The target is phosphoglycerate mutase from Flavobacterium: MRKLIISLLFLVLSAGAWSQTTTIYLIRHAEKVDNSKNPDLSKSGWERAEHWKTILNQVPLKAVYSTDYLRTVQTATPTVTSKNLEIIKYDPKTLDLEKLKNEHKGQAILIVGHSNTTPDLANKIINQKVYAPIDDTVFGNLYIITISGNEVSHQLLQGL

The starting nanobody, numbered sequentially rather than by an antibody scheme: QVQLQESGGGLVQPGGSLRLSCIASGRTSDIYFMGWFRQVPGKERTFVSGIYGSIDYTYYVNSVKGRFTISRDRAKNTVYLQMNSLKPEDTAVYYCAALSFSSSRQYWGQGTQVTVSS

Co-folded model of the target and the binder:
């Protein structure tokens, strides 16, 4: 009788069900001090950047990405200093999403962007046009995208 | 390039105080963060406190809040860490760090030993 073969097939199938999960957190830069070309964060912007660090404290981030602006770099800064990480600069227009996903397979990463590019990047990762550009007054959106094998799930937390 | 030099470490009794200094030199004009990290032998370097941006926003890890105060003298390109109510668990090598906007590199000092002996 083939009982041993059936048991071995169950063990193989069970082991094969474990896939690594990639998690991508996306946020817009925090509040800026003024409307100049490359402003610093305002006081409330720095408080929000610290709040992001607190929210993400228990997330085992392996990398943090920011566009090449003071407001996005500074939004990421409390998180990277607390986690002893360096900020990786990226350009939304040239970012290679497949390379990014492959480099961080099974890892958690944070990507800081802008009111239009952050939801656009989330949509590109999930391959659906779900998220609209962020209202200029909104800084508390957290986009969470989870990739496990071929499955992609996503959620948006607001008001943070 | 940015060069960082720490000073002010030493041996102190529990409950005592020390003041660390970090002088930045070189291309300092676009530094937007200066701060302190500490390292115990055999463990990773961990963040302690920082001062950020043009408004000198300050941040502290929970374990040092209320005991440590970070400040900056921009004219001297110097950041200070006033450490009060020191505990044996504050014993570490303290490193000054700086982040520049134009560079993706973190700049580090050589470290200064702080020892809190019971």

All structures and effects on binding here were computed, not measured, and reflect how a structure prediction model scored the interface.

The first candidate was F33Y+I55V. The binder's Phe33 in CDR1 had rested against target Thr81, and its Ile55 in CDR2 against target Lys43 and Trp46. The pair brought a large predicted gain and became the parent. Tyr33 reached Thr77 as well as Thr81, while the shorter Val55 only grazed the target. Broader coverage of the threonines may have helped, but neither substitution was tested alone.

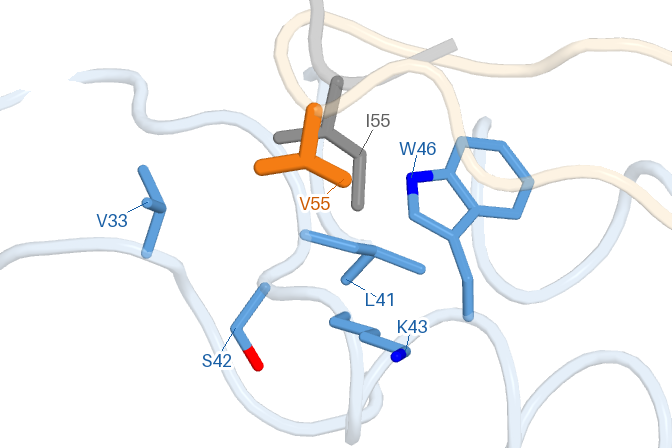
I55V near target Leu41, Lys43 and Trp46, with the old side chain gray, the new one orange and target residues blue. The close-ups each come from a single predicted structure, whose polar contacts are dashed; the discussion ignores those that don't recur across predictions.

R105H+Q106N altered CDR3, where Arg105 had formed a salt bridge with target Glu86 and Gln106 had touched target Thr81. This candidate scored far below the parent. His105 hardly reached Glu86, and Asn106 moved to that glutamate, making a backbone hydrogen bond. Histidine is shorter than arginine and mostly uncharged, so the lost salt bridge plausibly contributed.

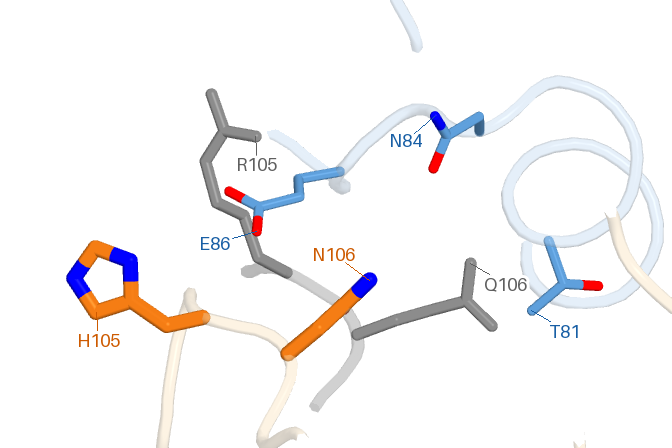
R105H+Q106N beside target Thr81, Asn84 and Glu86.

In Y52R+Q106P, the residues replaced were Tyr52, which lay against target Trp46 and Thr77, and again Gln106. The predicted loss was large, and the binder could not be placed with confidence. A charge may have been unwelcome beside the tryptophan, or proline may have distorted CDR3.

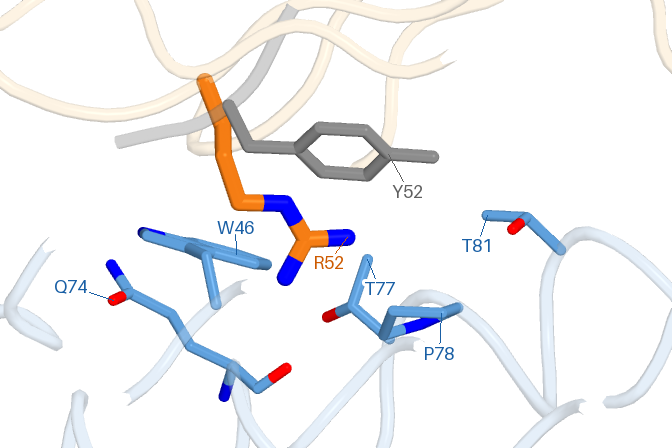
Y52R overlaid on the parent's pose, near target Trp46, Thr77 and Thr81.

Next came Y59Q+F101L. The binder's Tyr59 had hydrogen-bonded to target Glu50, while Phe101 in CDR3 lay across target Asp68, Tyr69, Leu70 and Val73. The result was inferior by the score. Gln59 kept the hydrogen bond, but Leu101 covered only Leu70 and Val73 of that patch, suggesting that it was a poor stand-in for a broad, flat ring.

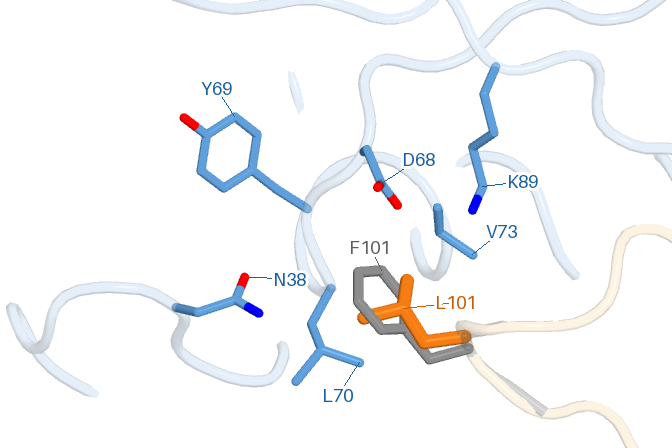
F101L with target Asp68, Tyr69, Leu70 and Val73.

Y33R+Q106L replaced Tyr33, which spanned target Thr77 and Thr81, together with Gln106, also on Thr81. It was predicted to be very harmful. No reliable pose emerged, so it could only be inferred that a flexible, charged arginine might cover the threonines less well than a ring.

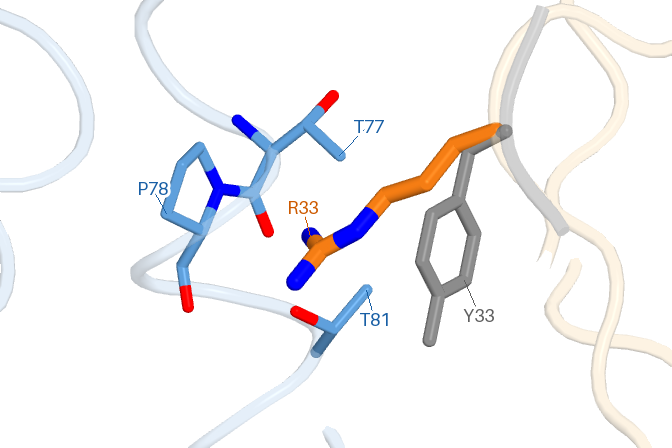
Y33R superimposed on the parent's pose, with target Thr77, Pro78 and Thr81.

Y59R+S104W changed Tyr59, the partner of target Glu50, and Ser104, whose backbone had paired with that of target Ile87. It scored below the parent. Arg59 gained a salt bridge to Glu50 but approached the similarly charged target Lys53. Trp104 spread over target Ser66 to Asp68, Val73 and Ile87 to Lys89, while the binder's Phe101 lost its backbone bond to Lys89. Repulsion and local rearrangement may have outweighed the added contact.

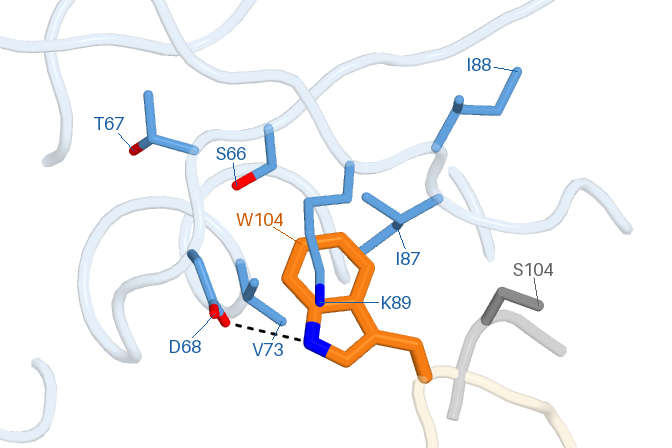
S104W among target Asp68, Val73, Ile87 and Lys89.

Y32V+F101Y involved the binder's Tyr32, which had touched target Trp46, Val73, Gln74 and Thr77 and hydrogen-bonded to the last, and Phe101 on the Asp68 to Val73 patch. The pair was predicted to be harmless but no improvement, so the parent stayed. Val32 gave up Val73 and the hydrogen bond, whereas Tyr101 preserved the ring's packing and added hydrogen bonds to target Asn38 and Asp68. These effects may have cancelled.

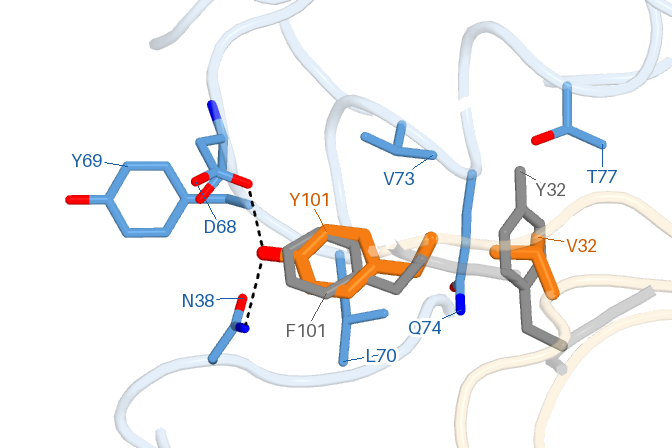
Y32V+F101Y with target Asn38, Asp68, Val73 and Thr77.

With Y52F+S104I, the changes fell on Tyr52, against target Trp46 and Thr77, and Ser104, backbone-bonded to target Ile87. The candidate scored about level with the parent and was not kept. Phe52 made the same contacts, suggesting that the hydroxyl was dispensable. Ile104 merely brushed target Glu86.

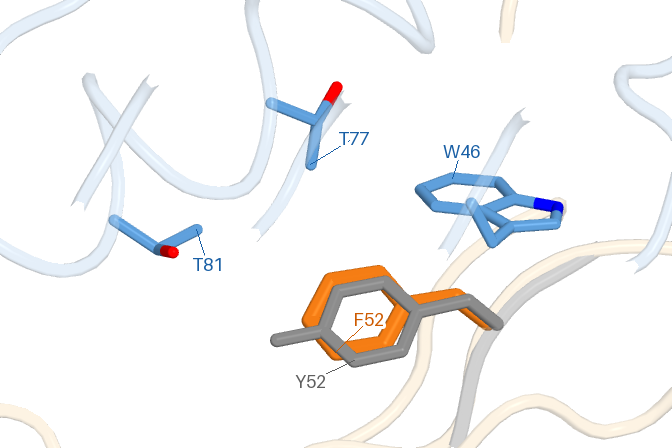
Y52F beside target Trp46, Thr77 and Thr81.

Y52V+L99W took the same Tyr52 off target Trp46 and Thr77 and replaced Leu99 in CDR3, which had scarcely reached target Thr77, Val80 and Thr81. It was superior by the score and became the new parent. Val52 still touched Trp46, and Trp99 settled against Val80 and Thr81. In the binder's framework, Phe47 met Thr81, and Glu44 and the Arg45 backbone hydrogen-bonded to target Asn84, although Tyr32 lost some contacts. The large indole probably filled space that leucine had left open, but the smaller valine may also have let the binder reseat.

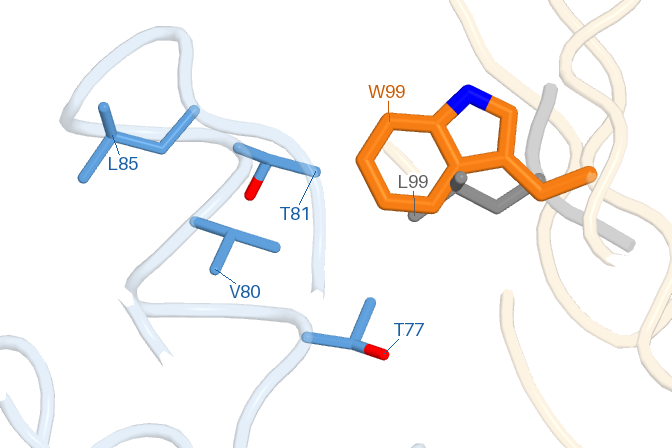
L99W against target Thr77, Val80, Thr81 and Leu85.

Y33H+V52L followed, at residues then touching target Thr81 and Trp46, respectively. It scored far below the new parent and gave no dependable pose. Histidine may have been too small and polar for the threonine surface. Bulk alone was a doubtful explanation at binder position 52, where earlier designs had accommodated aromatic rings.

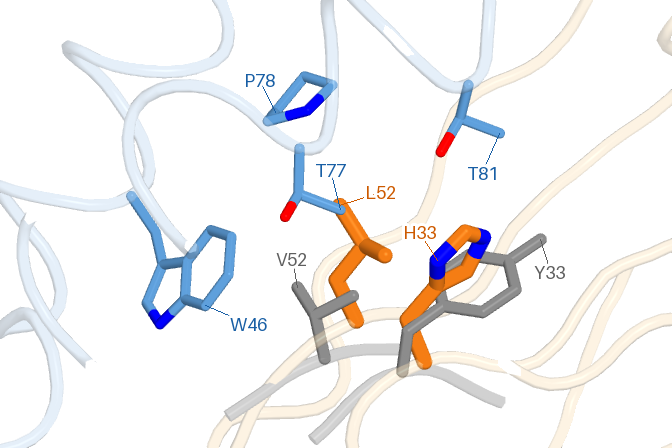
Y33H+V52L near target Trp46, Thr77, Pro78 and Thr81.

Y32I+F101L exchanged Tyr32, now on target Val73 and Thr77, and Phe101, still on the neighboring patch. A large loss was predicted. Ile32 made only glancing contact, Leu101 again missed target Asp68 and Tyr69, and the framework bonds to target Asn84 disappeared. Removing both rings probably left this region underpacked.

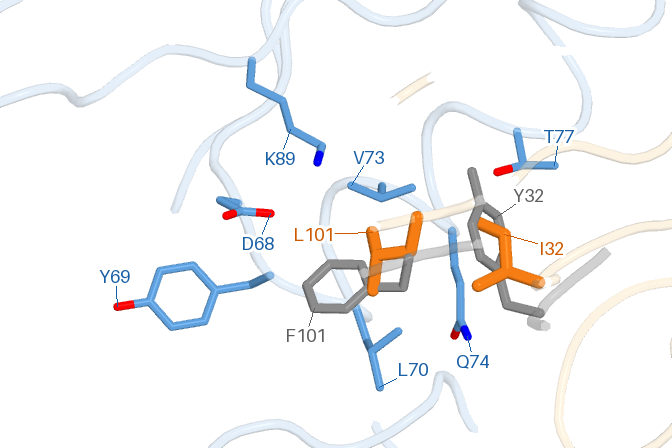
Y32I+F101L with target Asp68, Tyr69, Leu70, Val73 and Thr77.

Before Y59K+F101W, the binder's Tyr59 had been lying on target Pro78 and hydrogen-bonding to Thr81, with Phe101 in its usual place. The candidate was greatly inferior by the score, and its placement was uncertain. Lysine could have been repelled by target Lys53, or tryptophan could have been too large for a site that accepted tyrosine.

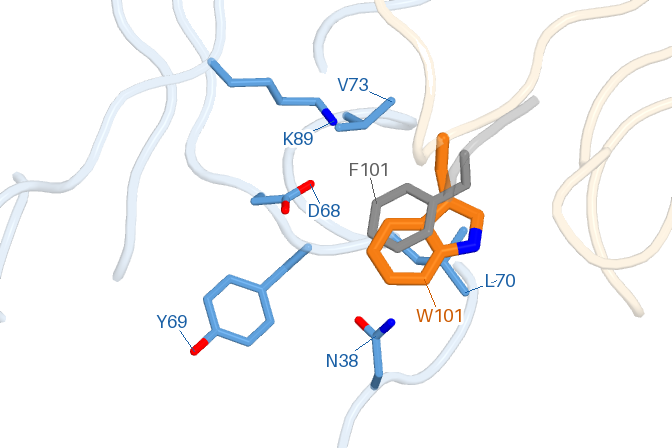
F101W with target Asn38, Asp68, Tyr69, Leu70 and Val73.

Y32D+G53F replaced Tyr32, on target Val73 and Thr77, and Gly53, which just skimmed target Trp46 and Gln74. This was predicted to be strongly harmful, leaving no trustworthy pose. Aspartate would put a charge against a largely nonpolar surface, and phenylalanine might not fit where glycine had allowed a close approach.

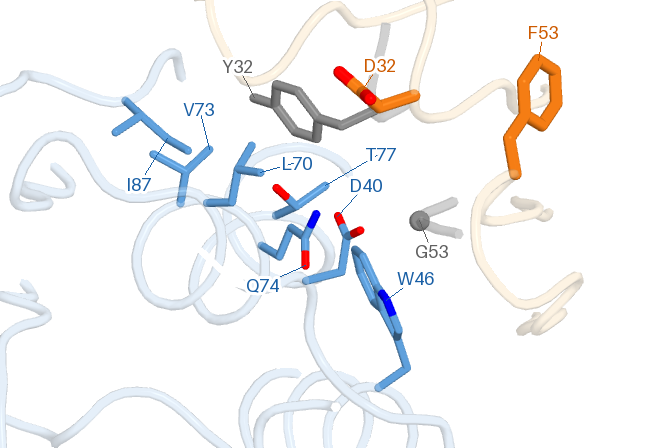
Y32D+G53F near target Trp46, Val73, Gln74 and Thr77.

V55G+Y57Q lay within CDR2. Val55 had made little contact, but Tyr57 had packed along target Trp46, Glu47 and Glu50, hydrogen-bonding to the last. The pair scored well below the parent, a large drop with no settled pose. Losing the ring was a plausible cause, though glycine could also have loosened the loop.

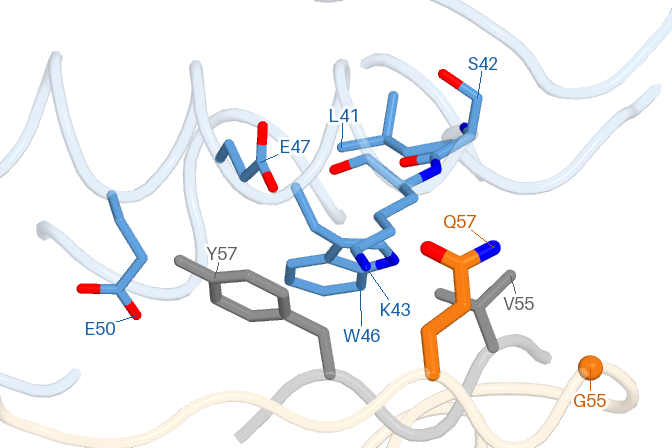
V55G+Y57Q beside target Lys43, Trp46, Glu47 and Glu50.

Y57F+F101L removed the hydroxyl from Tyr57, the partner of target Glu50, and the ring that covered target Asp68 to Val73. The predicted loss was again large, and the pose was unresolved. The missing hydrogen bond may have mattered, but Leu101 had featured in other losses, so the blame could not be divided.

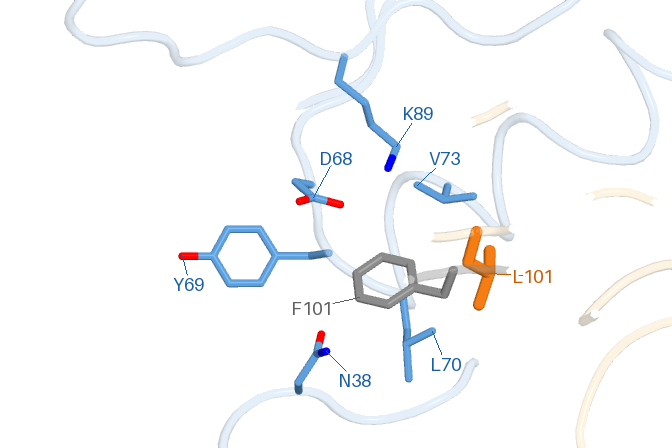
F101L among target Asp68, Tyr69, Leu70, Val73 and Lys89.

Y59R+F101M changed Tyr59, on target Pro78 and Thr81, and Phe101, on the Asp68 to Val73 patch. It scored far below the parent. Both new residues retained those contacts, and Arg59 added a salt bridge to target Glu50. However, the binder's Tyr57 lost its hold on that glutamate, and Trp99 left target Val80. Arginine may have displaced Tyr57, but the contacts did not fully explain so large a drop.

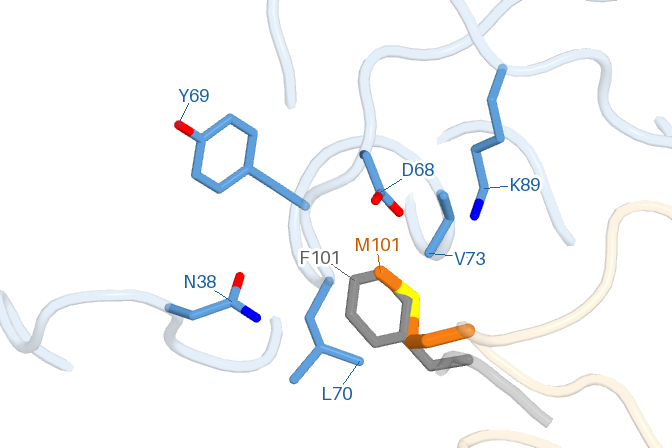
F101M with target Asp68, Tyr69, Leu70, Val73 and Lys89.

The best design overall carried F33Y+Y52V+I55V+L99W. It scored far above the start and had a confidently predicted interface: QVQLQESGGGLVQPGGSLRLSCIASGRTSDIYYMGWFRQVPGKERTFVSGIVGSVDYTYYVNSVKGRFTISRDRAKNTVYLQMNSLKPEDTAVYYCAAWSFSSSRQYWGQGTQVTVSS

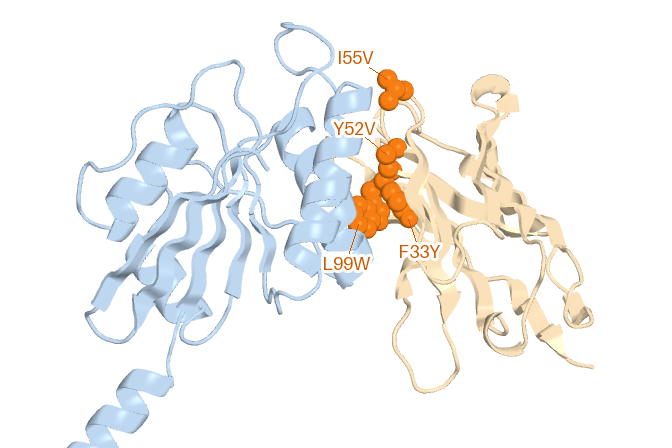
The final complex, with the target pale blue, the binder pale orange and side chains that differ from the start as orange spheres.

Because substitutions came in pairs, the preferences of single positions remained inferences. The predictions favored aromatic coverage of the target's helical surface: binder Tyr33, Phe37, Phe47 and Trp99 around target Thr81, with Trp99 extending to Val80 and binder Tyr32 covering target Val73 and Thr77. On the target's Asp68 to Val73 patch, they favored phenylalanine or tyrosine at binder position 101. Beside target Trp46, valine sufficed at binder position 52, while tyrosines at 57 and 59 combined packing with hydrogen bonds to target Glu50 and Thr81. At the edges, binder Ser54, Glu44 and Ser104 supplied hydrogen bonds to target Asp40, Asn84 and Lys89, respectively.

The predictions disfavored candidates with charges at binder positions 32, 33 or 52, a basic residue at 59, or leucine, methionine or tryptophan at 101. The same held for those that added bulk at Gly53, replaced Tyr57 or disturbed Arg105 and Gln106 near target Glu86. Extra contacts and new salt bridges did not ensure a predicted gain when established interactions were lost alongside them.